# Nanobody mutations against a Novosphingobium DUF600 protein

The target was a DUF600 family protein from Novosphingobium, or possibly one domain of it.

Target sequence: MGSSDSADRQSNYRRIVDIIDEFVESDGKIFSYCMADDGFVSIAVYSEEGDHILRHDMLDKLSDPVLDAWYAEPKGKRWEYFELIINDADFTFDFTYPGEFDPDEGWSDRETRLLEKNLGRKPVDYGSAEGWVYPE

Starting nanobody: QVQLQESGGGSVQAGGSLRLSCVASGSTLRNSYVDWYRQAPGKQRELVAGIVGRGLTNYGDFVKGRFTISRDNAKNTVYLQMDSLKPEDTAVYYCAAGPLRPGSGGEIYWGHGTQVTVSS

The target's site was largely acidic. It included a loop and helix running from Pro103 to Thr112, strands bearing Met35, Phe40 and Arg55, a stretch from Asp57 to Asp60, and a loop around Tyr126.

All structures and outcomes here were computed by a predictive model and may differ from real binding. Both chains are numbered sequentially, without an antibody scheme, and mutations always refer to the nanobody.

## 1. Asn58→Leu

Asn58, in CDR2, hydrogen-bonded to the backbone of target Pro103 and lay against target Trp107. With leucine, predicted affinity fell, and the starting design stayed. The model could not place the variant reliably. Leucine's side chain cannot hydrogen-bond, so losing the link to Pro103 was a likely cause.

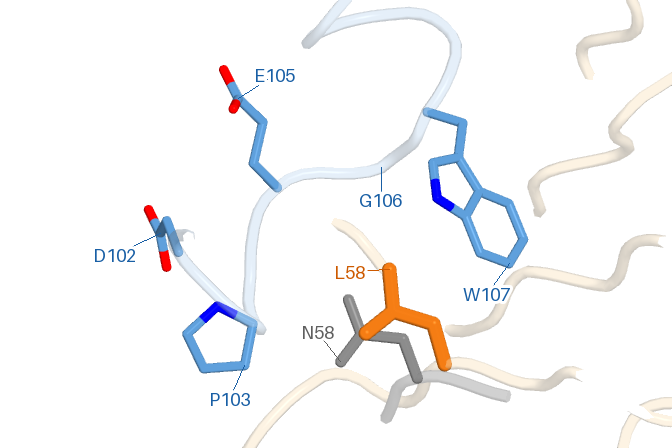
Asn58→Leu near target Pro103 and Trp107, with the old side chain gray, the new one orange and target residues blue. Dashes in these pictures mark polar contacts in a single prediction; the text follows the consensus of the predictions, so the two can differ.

## 2. Ser104→Arg + Glu107→Gln

In CDR3, Ser104 had no consistent contact, while Glu107 rested on target Tyr126. The pair was predicted to strengthen binding and became the best design so far.

Arg104 lay against target Leu54 and Tyr126 and formed a backbone-to-backbone hydrogen bond with the latter. Gln107 kept the Tyr126 contact, though nanobody Arg101 lost its salt bridge to target Asp60. Both mutations made the loop more positive, which may have suited the acidic surface, but their contributions could not be separated.

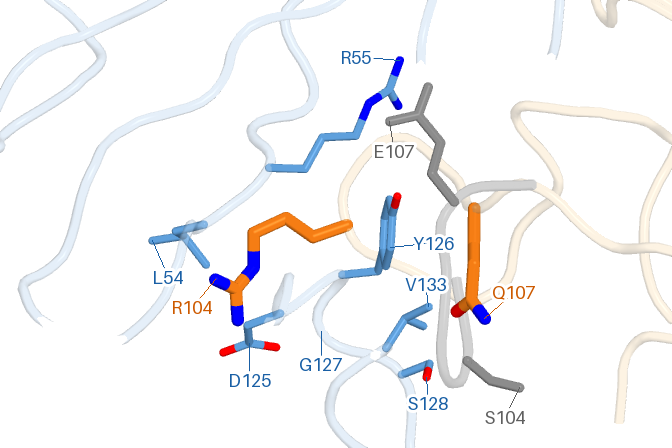
Ser104→Arg + Glu107→Gln near target Leu54 and Tyr126, with the old nanobody superposed on the new pose.

## 3. Tyr33→Ile + Arg104→Tyr + Gly106→Arg

Tyr33, in CDR1, contacted target Trp107. Arg104 held the contacts just described, and Gly106 of CDR3 grazed target Arg55 and Tyr126. The variant ranked far lower and was dropped. No dependable complex emerged. Losing the aromatic ring at 33 or putting an arginine near target Arg55 could each have contributed.

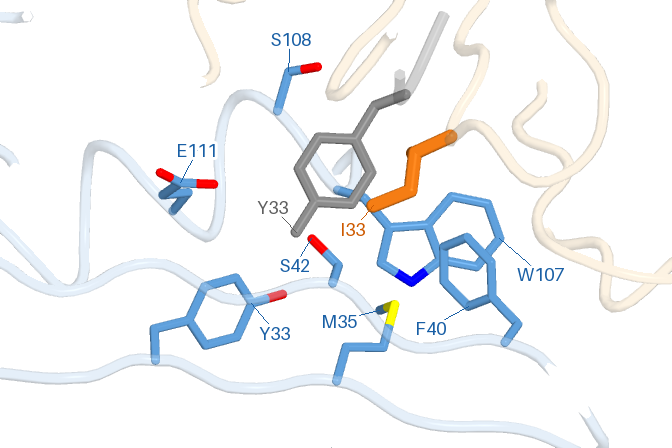
Tyr33→Ile among target Met35, Phe40, Trp107 and Glu111.

## 4. Tyr33→Ile + Ala96→Arg

Tyr33 sat against target Trp107, and Ala96, at the base of CDR3, lightly touched target Ser108. This was a much poorer predicted binder, with an uncertain placement, and was set aside. Isoleucine lacks tyrosine's flat ring, and arginine may have been too large for the alanine's space.

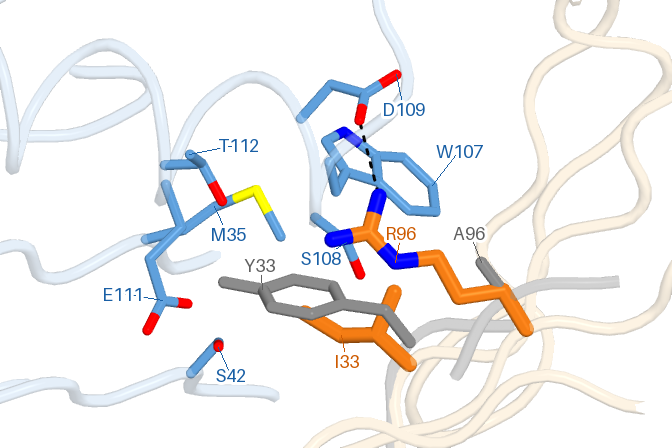
Tyr33→Ile + Ala96→Arg near target Trp107, Ser108 and Glu111.

## 5. Tyr33→Met + Gly105→Lys + Tyr109→Met

Alongside Tyr33's contact with target Trp107, the backbone of CDR3 Gly105 hydrogen-bonded to target Arg55, and Tyr109 brushed target Glu130. Predicted affinity fell sharply, so the best design so far stood. The binding geometry was unresolved. Lysine might have been repelled by Arg55, but the loss of either tyrosine could also have mattered.

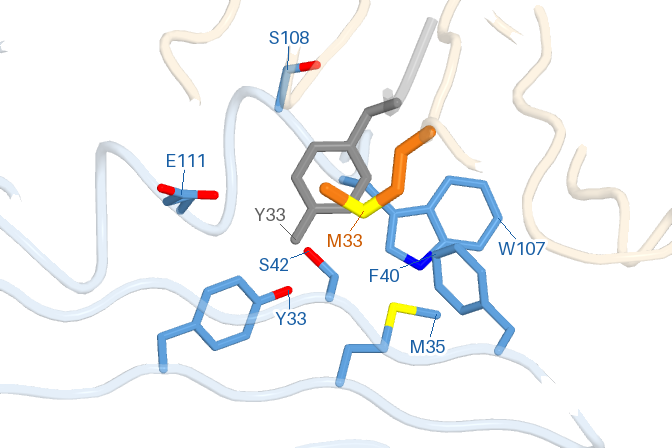
Tyr33→Met beside target Met35, Trp107 and Glu111.

## 6. Asp35→Glu + Gly50→Pro + Ile51→Leu

Asp35, in CDR1, touched target Gly106 and hydrogen-bonded to the backbone of target Trp107 and Ser108, as well as Ser108's side chain. Gly50 and Ile51, in CDR2, only skimmed Trp107.

The combination was predicted to be strongly deleterious and was discarded. The model settled on no clear arrangement. Glutamate's extra carbon may have misplaced the carboxylate, or proline may have distorted the strand leading into CDR2.

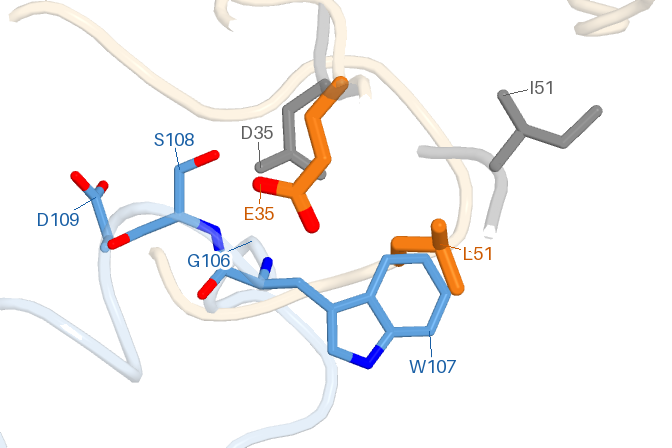
Asp35→Glu + Ile51→Leu, superposed on the earlier pose, near target Gly106, Trp107 and Ser108.

## 7. Pro102→Ser

Pro102, in CDR3, had no lasting contact with the target. Predicted affinity rose with serine, giving a new best design so far. Ser102 only grazed target Tyr126 and Ser128, too little to explain the gain. Removing proline's constraint may have let the loop settle better.

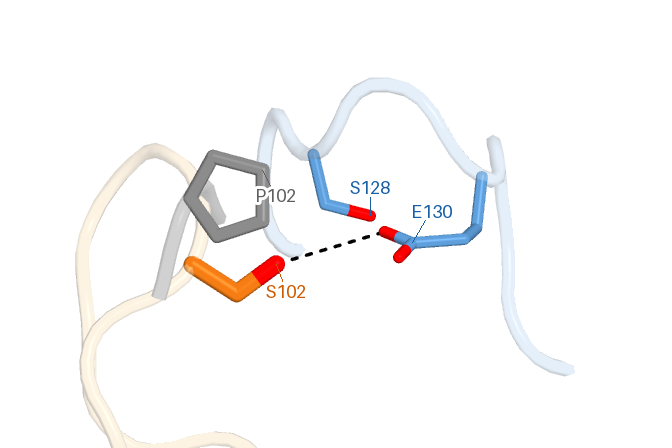
Pro102→Ser near target Ser128 and Glu130.

## 8. Ser32→Asn + Gly53→Ala

Ser32 of CDR1 and Gly53 of CDR2 each lightly touched target Phe40. The variant ranked lower and was not kept. Neither new residue held a consistent contact. Such faint contacts explain little, though the larger side chains may have shifted the loops.

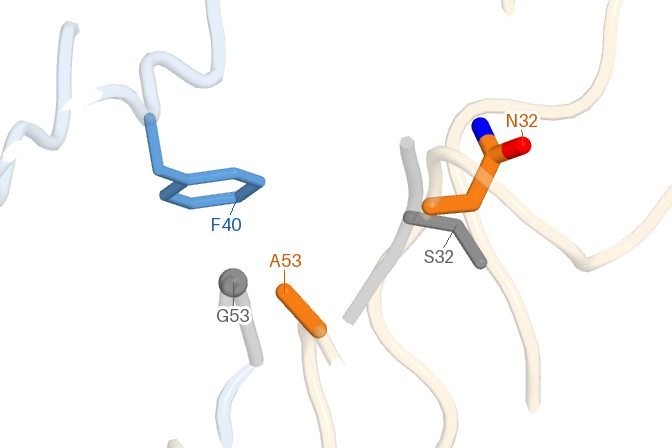
Ser32→Asn + Gly53→Ala beside target Phe40.

## 9. Val52→Ile + Gly53→Asn + Leu56→Asn

In CDR2, Val52 lay against target Phe40 and Trp107, Gly53 brushed Phe40, and Leu56 rested on target Asp37. These mutations were predicted to weaken binding greatly and were dropped.

Ile52 kept both aromatic contacts, Asn53 had no regular partner, and Asn56 only skimmed Asp37 and Trp107. Nanobody Arg101 gained contact with target Leu59, but Arg104 lost its hydrogen bonds to the backbone of target Arg55 and Asp125, and its salt bridge to Asp125. Looser CDR2 packing may have shifted the whole nanobody.

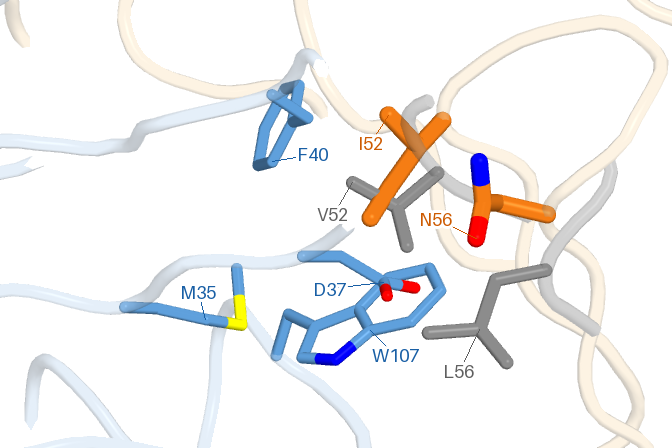
Val52→Ile + Leu56→Asn near target Asp37, Phe40 and Trp107.

## 10. Asn31→Val + Ile51→Phe

Asn31, in CDR1, grazed target Phe40, and Ile51 grazed target Trp107. The result ranked far below the best design so far and was set aside. Its position on the target was uncertain. Position 51 usually faces the nanobody's core, where phenylalanine may have been too bulky.

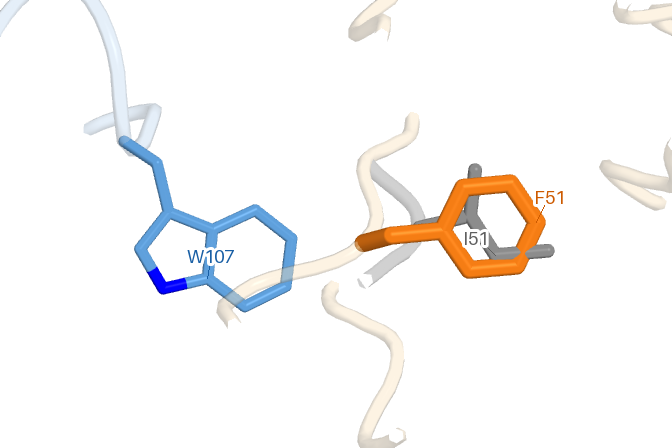
Ile51→Phe, superposed on the earlier pose, near target Trp107.

## 11. Gln107→Asp

Gln107 lay against target Tyr126. Aspartate made a far poorer predicted binder, so glutamine stayed.

Asp107 still touched Tyr126, and nanobody Arg101 regained its salt bridge to target Asp60. However, Leu56 left target Asp37, and Arg104 lost its hydrogen bonds to the backbone of target Arg55 and Asp125. A short, negative side chain probably fitted this acidic target badly, consistent with the earlier gain that included Glu107→Gln.

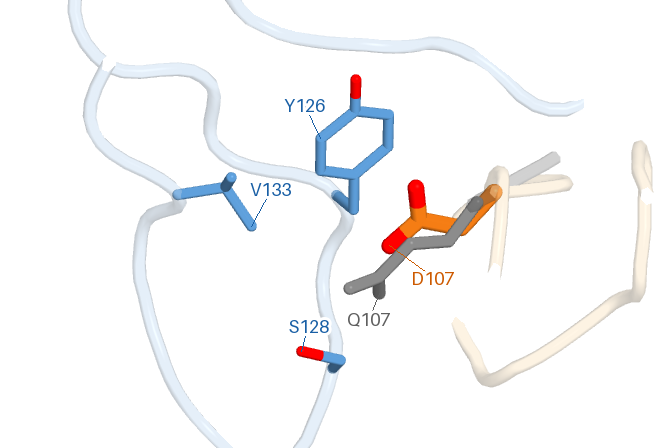
Gln107→Asp near target Tyr126, Ser128 and Val133.

## 12. Gly103→Tyr

Gly103, in CDR3, skimmed target Tyr126, Gly127 and Ser128. Predicted affinity fell steeply, and glycine was retained. The model gave no trustworthy placement. The loop probably needed glycine's small size or backbone freedom here.

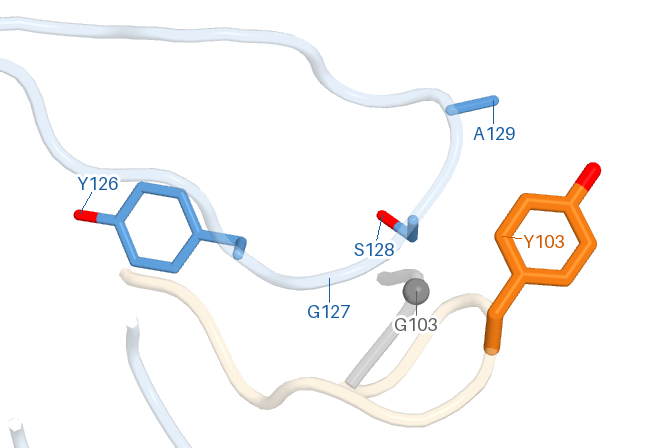
Gly103→Tyr beside target Tyr126 through Ala129.

## 13. Ser32→Tyr + Tyr59→Pro

Ser32 brushed target Phe40, while Tyr59, ending CDR2, brushed target Pro103 and Asp104. The pair ranked much lower and was discarded. With no reliable complex, the cause was unclear: tyrosine could have crowded CDR1, or proline could have disrupted the strand beside nanobody Asn58.

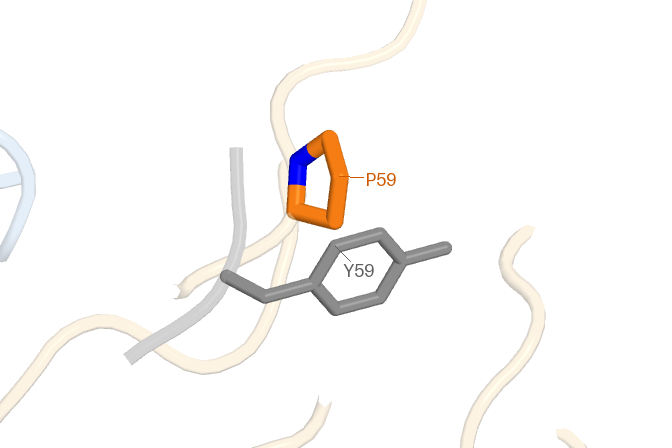
Tyr59→Pro, with no target residue close enough to draw.

## 14. Tyr33→Phe + Arg54→Lys

Tyr33 contacted target Trp107 and Ser108 and hydrogen-bonded to target Glu111. Arg54, in CDR2, formed a salt bridge with target Asp38. These conservative mutations were predicted to be highly deleterious and were dropped. The variant had no well-defined placement. Phenylalanine lacks the hydroxyl that reached Glu111, a plausible cause, though lysine may also have paired less well with Asp38.

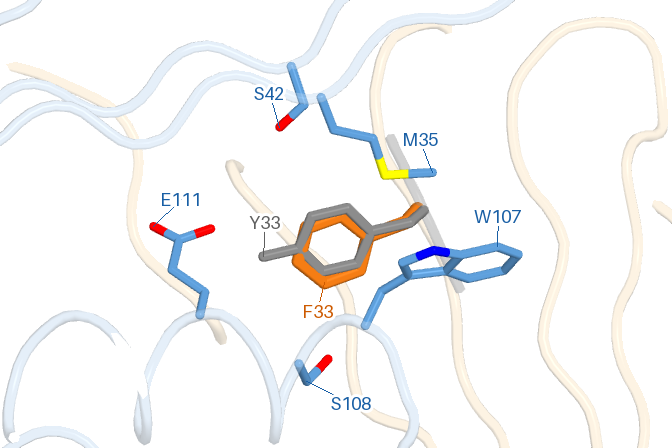
Tyr33→Phe near target Trp107, Ser108 and Glu111.

## 15. Ser32→Pro

Ser32 made only light contact with target Phe40. Proline was predicted to weaken binding substantially and was not kept.

Pro32 had no consistent contact. Nanobody Tyr33 gained packing on target Glu111 and Arg104 on target Gly127, but Arg104 lost its packing on Tyr126 and its hydrogen bond to the Asp125 backbone. Every replacement of Ser32 appeared in a lower-ranked variant, suggesting that serine helped shape CDR1.

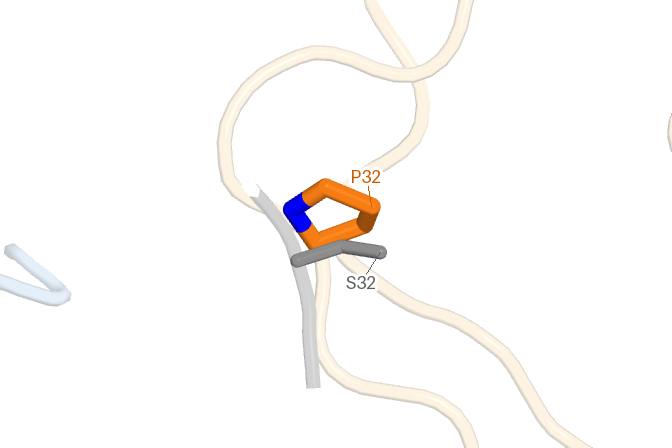
Ser32→Pro, with no target residue near enough to show.

## 16. Arg30→Ser + Arg104→Ser + Gly105→Ser

Arg30, in CDR1, had no regular contact. Arg104 lay against target Leu54 and Tyr126, hydrogen-bonded to the backbone of target Arg55, Asp125 and Tyr126, and formed a salt bridge with Asp125. Gly105 grazed Arg55 and Tyr126. The variant ranked higher and became the best design so far.

Ser30 stayed clear of the target, and Ser104 kept only the packing on Tyr126. Ser105 now hydrogen-bonded to target Arg55 and Tyr126 through both backbone and side chain, and lay against target His56 and Asp57. Nanobody Pro99 met target Arg55, while Arg101 gained contact with target Leu59 and a salt bridge to Asp60. Ser105 seemed to take over the bridging role of Arg104, perhaps seating CDR3 more closely, although no mutation here was tested alone.

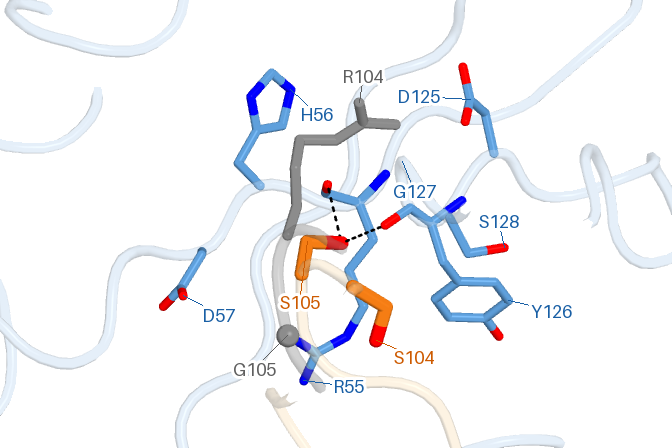
Arg104→Ser + Gly105→Ser between target Arg55 to Asp57 and Asp125 to Ser128.

## 17. Tyr33→Phe + Val52→Leu + Ile108→Arg

Tyr33 contacted target Trp107, Ser108 and Glu111, and Val52 lay against target Phe40 and Trp107. Ile108, in CDR3, rested on target Ser108 and Glu111. Predicted affinity fell heavily, and the variant was discarded. The model could not position it with confidence. Losing the hydroxyl at 33 or reshaping either aliphatic contact could have been responsible.

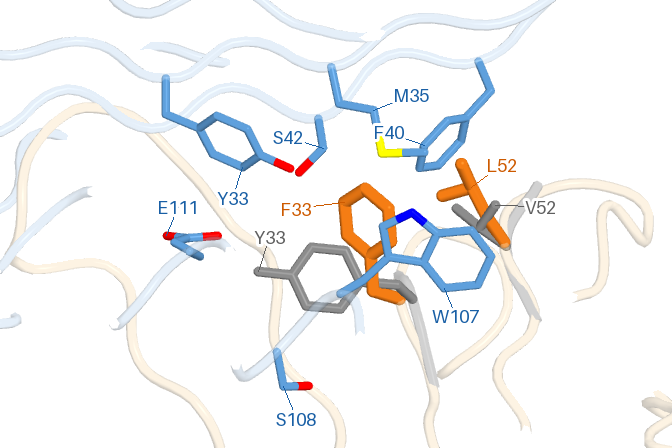
Tyr33→Phe + Val52→Leu, superposed on the earlier pose, near target Phe40, Trp107 and Glu111.

## What the predictions favored

The best design overall came from trial 16. It carried Arg30→Ser + Pro102→Ser + Gly105→Ser + Glu107→Gln, with position 104 back to serine. It ranked far above the start, and its interface was predicted with confidence.

Final nanobody: QVQLQESGGGSVQAGGSLRLSCVASGSTLSNSYVDWYRQAPGKQRELVAGIVGRGLTNYGDFVKGRFTISRDNAKNTVYLQMDSLKPEDTAVYYCAAGPLRSGSSGQIYWGHGTQVTVSS

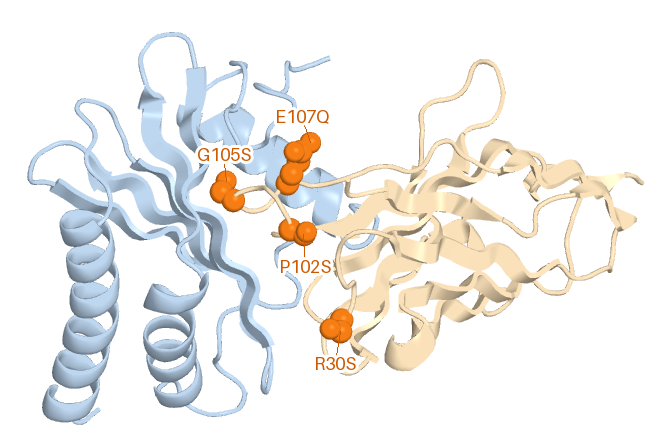
The final complex, with the target pale blue, the nanobody pale orange and side chains differing from the start as orange spheres.

Around target Trp107, the predictions favored the original nanobody residues: a ring with a hydroxyl at Tyr33, a short carboxylate at Asp35, a hydrogen-bonding amide at Asn58, and aliphatic side chains at Val52, Leu56 and Ile108. Of these, only Asn58 was mutated alone, although every variant lacking Tyr33 ranked far lower. Framework Tyr37, Leu47 and Asp61 also contacted the target between Asp104 and Asp109, but were never varied.

In CDR3, the predictions favored small residues from 102 to 106, with Ser105 bridging target Arg55 and Tyr126, and a neutral Gln107 against Tyr126. Arg101 supplied positive charge to target Asp57 and Asp60. The clearest things to avoid, each predicted to be deleterious on its own, were leucine at 58, proline at 32 or 102, a bulky ring at 103 and aspartate at 107.